Antibody recognition of the ribonuclease P protein component

The target was the protein component of ribonuclease P from Pseudomonadota, part of the enzyme that trims the 5′ ends of precursor tRNAs. The site was a largely helical surface bordered by loops, with both acidic and basic side chains.

Target sequence: MRTLSRRSEFLAANRGLRFPMPGFVLLVRPRGDDDDAPGIGFTVSKKVGNAVVRNRMKRRLRALARAALPESGIAGADHVLIGRPGGNAIAFAELAGHLDSALKRAAKKLAQ

Starting antibody Fv: VH: QITLKESGPTLVKPTQTLTLTCTFSGFILPPAGVSLSWIRQPPGKALEWLASISSRDKKRYNPSLKSRLTVTKDTSKNQVVLTMTNMDPVDTATYYCARSLARLIDYWGQGTLVTVSS VL: DIQMTQSPSSLSTSVGDRVTITCRASQDIFFKLAWYQQKPGKAPKLLIYDATILESGVASRFSGSGSGTDFTFTISSLQPEDVATYFCQQDKIIPFTFGQGTKLEIK

Predicted complex (target, then binder):
């Protein structure tokens, strides 16, 4: 599993598949390369809150991805979790269920 | 067409190790978050989830049976193998192989009945 | 483990009737529930996932509702081909547990 760090990777993911959930949006983009490793990136804008709020949200989203992507991540695709206002108020276990459902829907869409 | 077929012995003696093979076609494990799951159904009882293995070799086991279960895959043969040690008559069941998309089971094999008796 | 309790265990009714089956989880599973149909001698078939979402190719007379711990599966107008056993399953926490099933028959 690899971490996205380049702006071009995030821009490309933003043109991919989109799965909105109450606390985040999941973006999924198949890379079309020969690397099966799932990619993961995080976006938390100033709309979410101050630096303390944004840092907490980013930590929570990273923990969600570490738990979910090894089993349910889309091989050969980049994933971006975009934080949404109010996402920090959602219990971690509930967010984990949302991410699992978003990945389920992504897998079904790509299997079409 | 997606297909999954379970194969292996239909009769096993108590204490023996069961090895079941699932051969699948119509999809590949990479990409798309695909995994293979094993589920069993004892006669007249509820289905019981046993194990899963993802395309990236992430393995999950039912905690109550974890010490007895091993799941492996051979992607070159489109096969997943379940091994269950120390079989007992209570393990008599129909064993299913199934495809999972991010934990969702959406296609099942027809199942194979395994009887455990002397 | 999350216990899934289905009710009723069996049901006999007439073609055209509305059928309702319930599933209760022993703890909060949010919307992480699927419904399956299993005909005698056949593999289970997915009907509904995430409590309410109809699987592609499944007839619109099937529906699901509920969240948290209480879930309902409905057949709006029973057809002869709907004779089967129906199971719920939670997919929130391993092991992914199943209800004991509801056997549906036609009078």
């Amino acid at each position: 599993m690899r971490t996205l760090s380049r702006r071009s990777e995030f821009l490309a993911a933003n043109r991919g598949l989109r799965f909105p959930m109450p606390g985040f949006v999941l973006l999924v983009r198949p890379r079309g390369d020969d690397d099966d490793a799932p990619g993961i990136g995080f976006t938390v804008s100033k709309k979410v809150g101050n630096a303390v709020v944004r840092n907490r949200m980013k930590r929570r989203l990273r923990a969600l991805a570490r738990a979910a992507l090894p089993e349910s991540g889309i091989a050969g695709a980049d994933h971006v979790l975009i934080g949404r206002p109010g996402g920090n108020a959602i219990a971690f276990a509930e967010l984990a269920g949302h991410l699992d459902s978003a990945l389920k829907r992504a897998a079904k869409k790509l299997a079409q | 067409q997606i297909t999954l077929k379970e194969s292996g012995p239909t009769l096993v003696k108590p204490t023996q190790t069961l090895t079941l093979t699932c051969t699948f076609s119509g999809f590949i494990l990479p990409p798309a978050g695909v995994s293979l799951s094993w589920i069993r159904q004892p006669p007249g009882k509820a289905l019981e989830w046993l194990a899963s293995i993802s395309s990236r070799d992430k393995k999950r086991y039912n905690p109550s049976l974890k010490s007895r279960l091993t799941v492996t895959k051979d992607t070159s043969k489109n096969q997943v193998v379940l091994t269950m040690t120390n079989m007992d008559p209570v393990d008599t069941a129909t064993y299913y192989c199934a495809r999972s998309l991010a934990r969702l089971i959406d296609y099942w094999g027809q199942g194979t009945l395994v009887t455990v008796s002397s | 483990d999350i216990q899934m309790t289905q009710s009723p265990s069996s049901l006999s009714t007439s073609v055209g009737d509305r059928v309702t089956i319930t599933c209760r989880a022993s703890q909060d599973i949010f919307f992480k529930l699927a419904w399956y149909q299993q005909k005698p001698g056949k593999a289970p078939k997915l009907l509904i996932y995430d409590a309410t979402i109809l699987e592609s190719g499944v007839a619109s007379r099937f529906s699901g509702s509920g969240s948290g711990t209480d879930f309902t599966f409905t057949i709006s107008s029973l057809q002869p081909e709907d004779v089967a056993t129906y199971f719920c399953q939670q997919d929130k926490i391993i092991p992914f547990t199943f209800g004991q099933g509801t056997k549906l028959e036609i009078k």

The prefixes H: and L: mark the antibody's heavy and light chains, each numbered sequentially, and target residues carry no prefix. The site included a helical stretch from Ala93 to Ala111, the segment from Pro70 to Ala75, and a loop from Asp36 to Pro38. All structures and changes in binding described here were computed predictions, not experimental observations. Each candidate was made from the working design, the best so far, and its edits were carried forward only if the modelled interface improved.

1. The first candidate changed H:Gly33 to Ser in CDR-H1, where the glycine grazed Ser72, Gly73, Ile74 and Ala75. The modelled interface was essentially unchanged, and the starting antibody remained the working design. Serine touched the same residues just as lightly, suggesting that a small side chain fitted but added little.

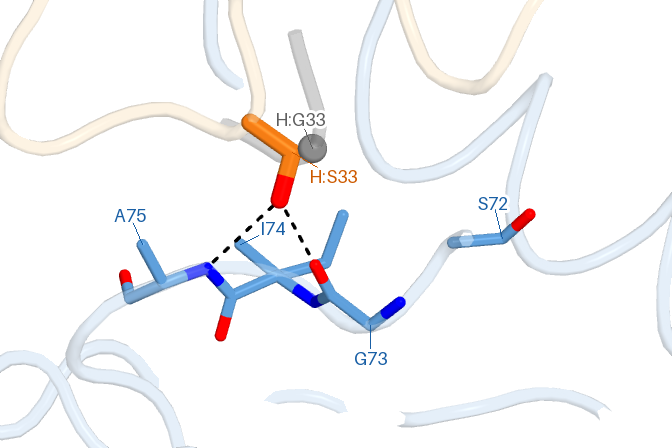
H:Gly33 to Ser beside Ser72, Gly73, Ile74 and Ala75, with the old residue gray, the new one orange and target residues blue. Dashes in these pictures mark polar contacts in a single prediction; the text counts only contacts that most of the models share.

2. In CDR-L2, L:Glu55 to Asp shortened a side chain that formed a salt bridge with Lys108. The modelled interface improved, and this became the working design. Aspartate kept the bridge and H:Leu104 gained packing against Lys108, although other contacts lapsed, including the H:Arg103 bridge to Asp100. The shorter acid may have held Lys108 in a more favorable position.

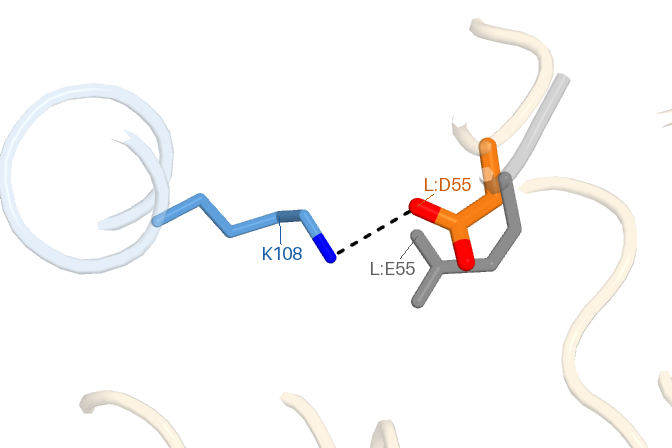
L:Glu55 to Asp, shown with Lys108.

3. The framework edit L:Tyr49 to Glu replaced a ring that lightly touched Arg105 and Lys108. The modelled interface deteriorated sharply. No reliable pose emerged, so new contacts could not be assigned. The ring may have supported the neighboring loops, or another acid may have been unfavorable near L:Asp50 and L:Asp55.

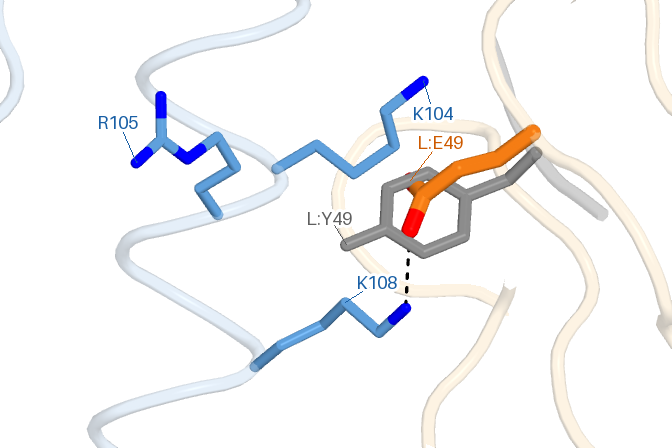
L:Tyr49 to Glu near Lys104, Arg105 and Lys108.

4. In CDR-H3, H:Leu101 to Gln altered a residue resting against Ala107 and Lys108. The modelled interface deteriorated. Glutamine kept only the Ala107 packing, and a salt bridge from H:Asp106 to Lys108 disappeared. Lysine has a long hydrocarbon stem beneath its charge, which probably suited leucine better than a polar amide.

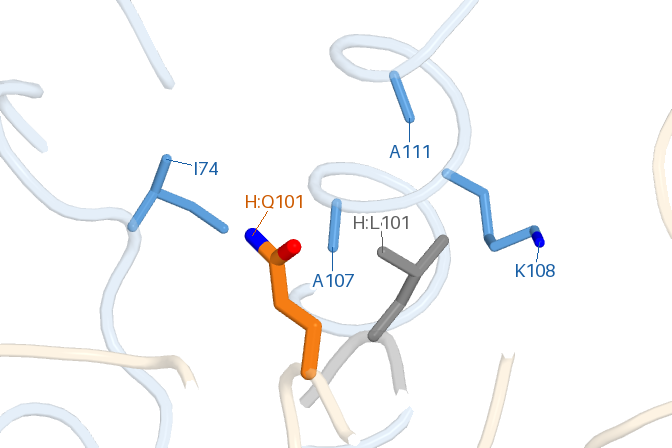
H:Leu101 to Gln among Ile74, Ala107, Lys108 and Ala111.

5. This candidate combined H:Pro31 to Asn in CDR-H1 with L:Phe96 to Leu in CDR-L3. The proline brushed Ala75, while the phenylalanine had no persistent target contact. The modelled interface held about level, and neither edit was kept. Asparagine likewise brushed Ala75 and leucine found no partner, consistent with both positions being peripheral.

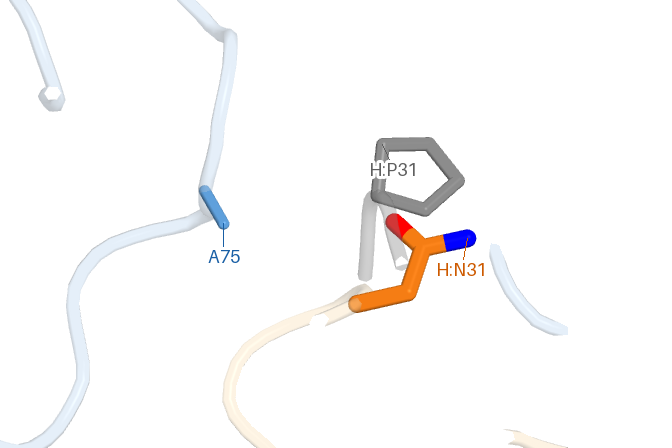
H:Pro31 to Asn beside Ala75.

6. The edit L:Phe30 to Val replaced a CDR-L1 ring lying against Ala93. With it the modelled interface improved, and valine joined L:Asp55 in the working design. Valine packed against both Ala93 and Glu94, so a compact, branched side chain seemed to fit this end of the helix better.

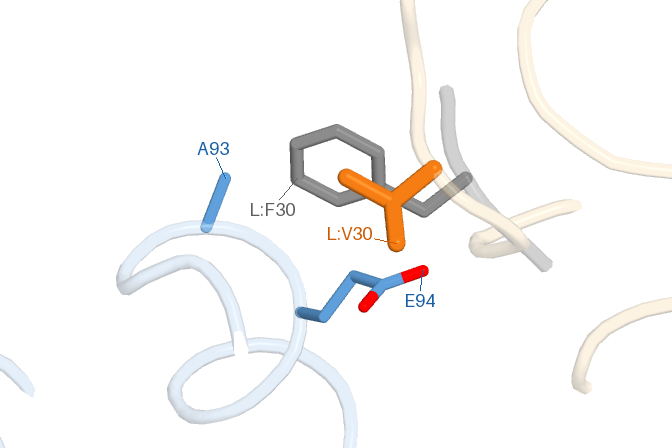
L:Phe30 to Val next to Ala93 and Glu94.

7. In CDR-L3, L:Asp91 to Ile exchanged a salt-bridge partner of Lys104 for a hydrophobic residue. A large deterioration of the modelled interface followed, and the antibody could not be placed with confidence. The edit probably left the lysine's charge poorly compensated within the interface.

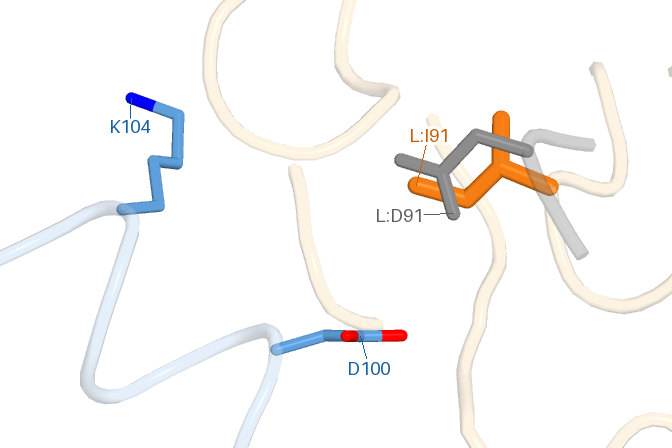
L:Asp91 to Ile, shown with Asp100 and Lys104.

8. The edit L:Phe31 to Gly removed a CDR-L1 ring that lay against Gly97 and His98. The modelled interface deteriorated greatly. Glycine made no lasting contact, and L:Val30 lost Glu94, although L:Lys32 gained a hydrogen bond to the Gly97 backbone. Because Gly97 lacked a side chain, it likely offered a flat patch that the ring had covered.

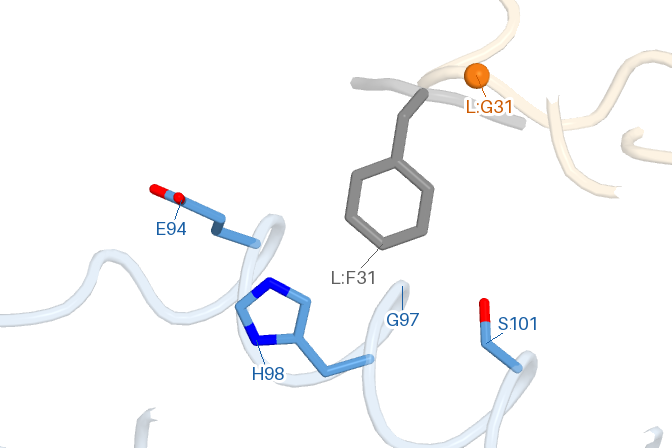
L:Phe31 to Gly facing Glu94, Gly97, His98 and Ser101.

9. Here H:Arg56 to Lys in CDR-H2 accompanied L:Ile53 to Arg in CDR-L2. The original arginine formed a salt bridge with Asp36 and a hydrogen bond to its backbone, while the isoleucine skimmed Ser101 and Arg105. The modelled interface deteriorated. H:Lys56 had no stable partner, and L:Arg53 pressed against the similarly charged Arg105. Lost bonding, repulsion or both could have been responsible.

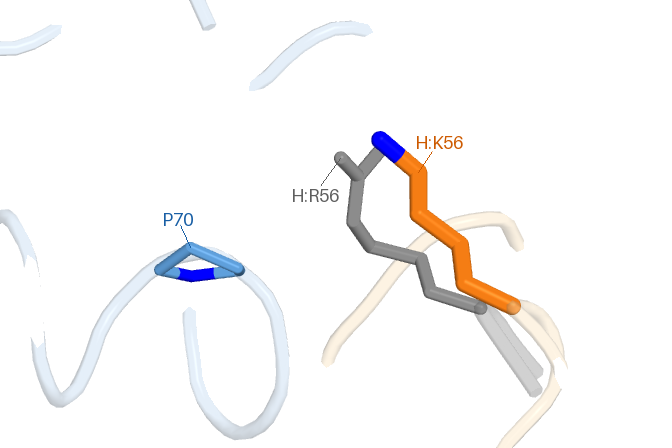
H:Arg56 to Lys near Pro70, with the earlier antibody superimposed on the new pose.

10. The next candidate paired H:Arg60 to His in CDR-H2 with L:Phe31 to Leu. The arginine packed against Glu71 and formed a salt bridge with it, and the phenylalanine covered Gly97 and His98. The modelled interface deteriorated markedly. Histidine still touched Glu71 and hydrogen-bonded to it, but leucine made no sustained contact. The bridges from H:Arg56 to Asp36 and H:Arg103 to Glu71 also vanished. Reduced charge pairing and lost ring packing were both plausible causes.

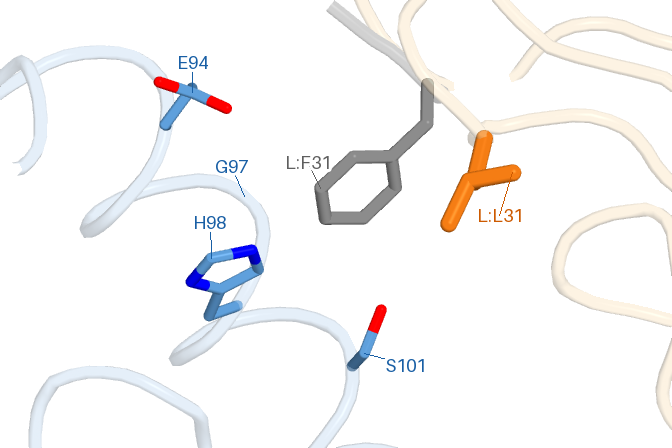
L:Phe31 to Leu, shown with Glu94, Gly97, His98 and Ser101.

11. The edits L:Asp55 to Thr and L:Asp91 to Thr replaced acids paired with Lys108 and Lys104, respectively. The modelled interface deteriorated severely, leaving no dependable pose. Neutral hydroxyls were presumably poor substitutes for carboxylates beside these lysines, though each edit's share remained unknown.

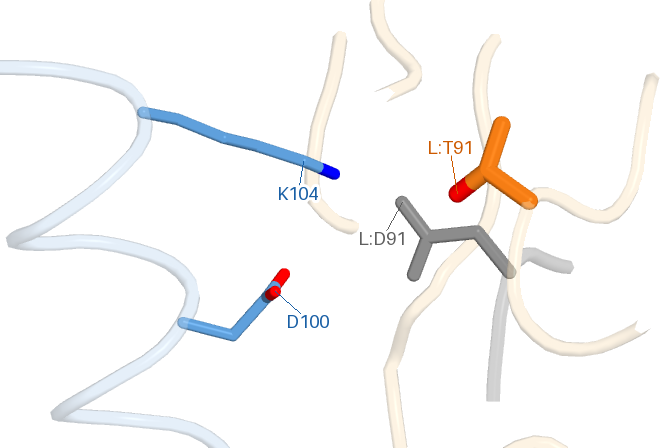
L:Asp91 to Thr near Asp100 and Lys104.

12. This candidate joined H:Arg56 to Lys with H:Ala102 to Ile in CDR-H3. The arginine bonded to Asp36, and the alanine sat against Lys104. The result was a deterioration of the modelled interface. Lysine only grazed Asp36, whereas isoleucine reached Ser72, Leu103 and Lys104, and H:Arg103 switched its salt bridge from Glu71 to Asp100. The lost Asp36 bonds may have outweighed the added packing, or the bulk may have displaced the loop.

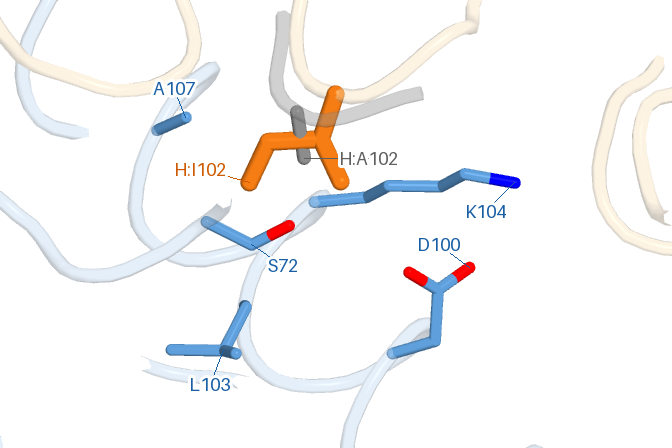
H:Ala102 to Ile among Ser72, Asp100, Leu103, Lys104 and Ala107.

13. On its own, H:Ala102 to Asp put an acid where the methyl group had met Lys104. The modelled interface deteriorated steeply, and no trustworthy arrangement of the complex was found. Despite the nearby lysine, a carboxylate was probably costly to bury beside Leu103, with Glu71 and Asp100 also close.

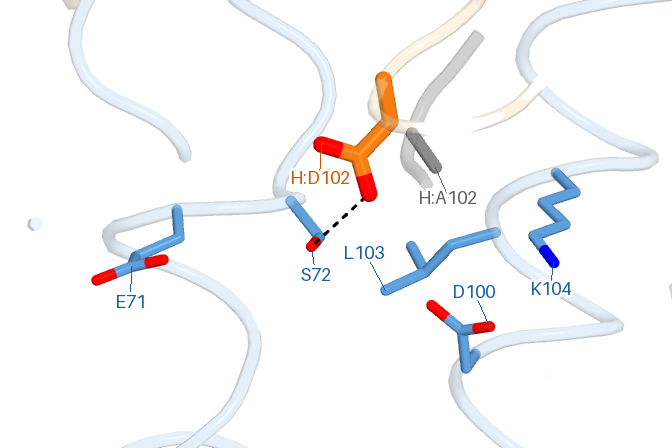
H:Ala102 to Asp among Glu71, Ser72, Asp100, Leu103 and Lys104.

14. With L:Phe31 to Gln, a flexible amide replaced the ring over Gly97 and His98. The modelled interface deteriorated by a wide margin. Glutamine found no regular partner, and contacts from L:Val30 to Glu94 and from the heavy chain to Glu71 were lost. Glycine, leucine and glutamine had all failed to engage this patch, pointing to a need for a broad aromatic face.

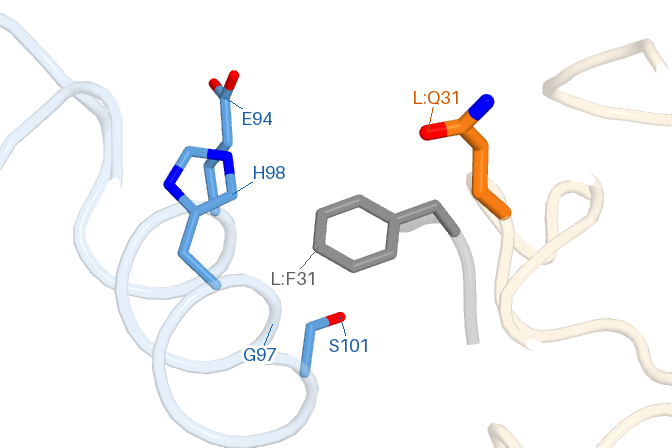
L:Phe31 to Gln opposite Glu94, Gly97, His98 and Ser101.

15. The edit H:Gly33 to Ser was combined with H:Leu104 to Tyr in CDR-H3. The glycine lightly touched Gly73 and Ala107, and the leucine leaned on the target's Lys104. The modelled interface deteriorated heavily, with no credible pose. Serine alone had been neutral in the starting antibody, so crowding by tyrosine was the likelier cause, although that edit was never tested separately.

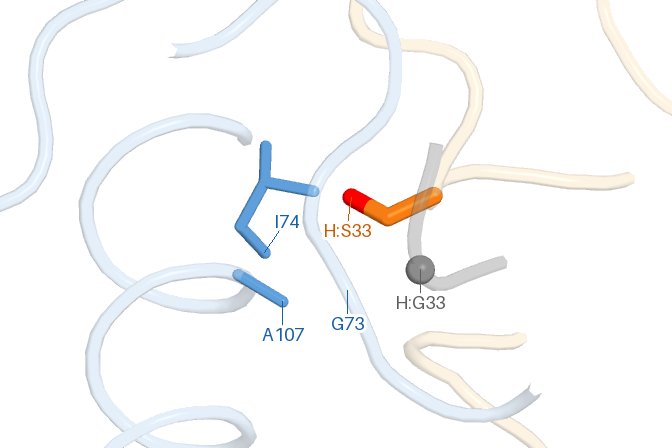
H:Gly33 to Ser beside Gly73, Ile74 and Ala107.

16. In CDR-L1, L:Val30 to Tyr enlarged the residue touching Ala93 and Glu94. The modelled interface deteriorated substantially. Tyrosine kept both contacts, while the distant bridge from H:Arg56 to Asp36 was lost. The local contacts did not explain so large an effect, though valine had now outperformed both aromatic residues here.

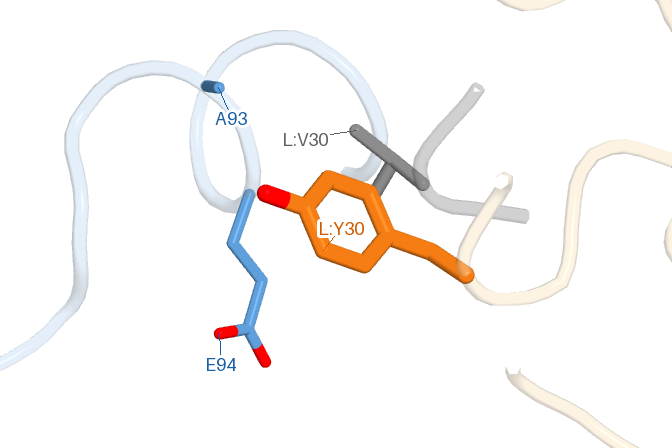
L:Val30 to Tyr next to Ala93 and Glu94.

17. This candidate coupled L:Lys32 to Gln in CDR-L1 with L:Lys92 to Arg in CDR-L3. L:Lys32 bridged to Asp100 while lying near the positive Lys104, and L:Lys92 had no consistent target contact. The modelled interface improved, and both edits entered the working design. Glutamine packed against Gly97 and hydrogen-bonded to Asp100, while arginine took over the salt bridge. Together they probably preserved charge pairing while easing repulsion from Lys104.

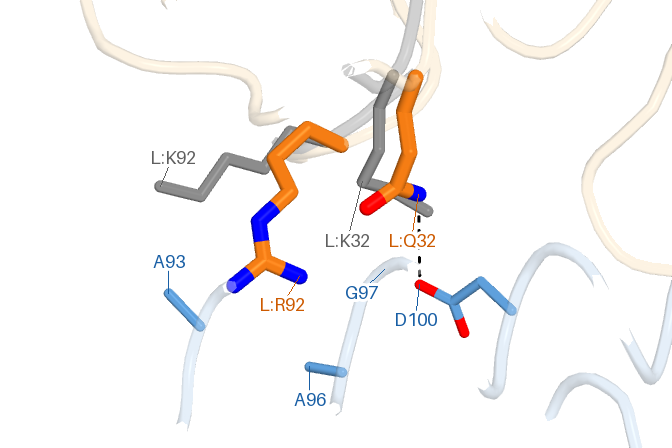
L:Lys32 to Gln and L:Lys92 to Arg, shown with Ala93, Ala96, Gly97 and Asp100.

Candidate 17 was the best design overall, carrying L:Phe30 to Val, L:Lys32 to Gln, L:Glu55 to Asp and L:Lys92 to Arg, with the heavy chain unchanged. Its modelled interface was confidently predicted and greatly improved over the start.

Final sequence: VH: QITLKESGPTLVKPTQTLTLTCTFSGFILPPAGVSLSWIRQPPGKALEWLASISSRDKKRYNPSLKSRLTVTKDTSKNQVVLTMTNMDPVDTATYYCARSLARLIDYWGQGTLVTVSS VL: DIQMTQSPSSLSTSVGDRVTITCRASQDIVFQLAWYQQKPGKAPKLLIYDATILDSGVASRFSGSGSGTDFTFTISSLQPEDVATYFCQQDRIIPFTFGQGTKLEIK

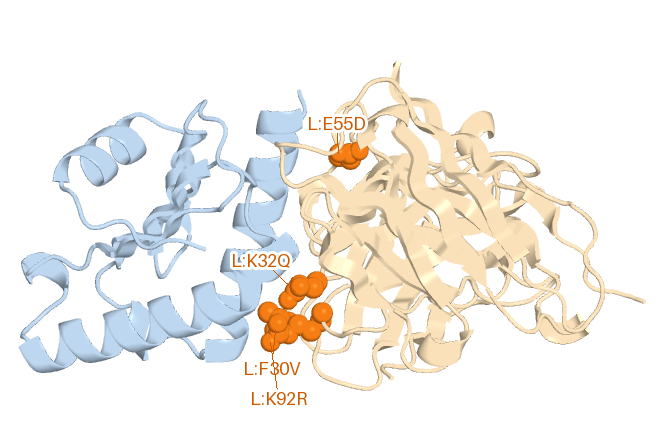
The final complex, with the target pale blue, the antibody pale orange and side chains differing from the start as orange spheres.

The predictions favored a binder that matched the site's charges locally. Acids faced the lysines, with L:Asp50 and L:Asp91 at Lys104, and the short L:Asp55 at Lys108. Arginines faced the acidic side, with H:Arg60 and H:Arg103 at Glu71, L:Arg92 at Asp100, and H:Arg56 at the Asp36 backbone. Where Asp100 and Lys104 lay close together, the favored arrangement was a neutral hydrogen-bond donor, L:Gln32, with the positive charge supplied from another loop.

For packing, the predictions favored an aromatic L:Phe31 over His98, a compact L:Val30 by Glu94, and retention of L:Tyr49 beside Lys108. The nonpolar H:Leu101, H:Ala102 and H:Leu104 covered Leu103, Ala107 and the target's lysines. The changes to avoid, on these predictions, were losing the L:Phe31 ring or the L:Asp91 charge, putting a ring in place of L:Val30, making H:Leu101 polar, and substituting an acid for H:Ala102 or L:Tyr49 merely because a lysine lay nearby.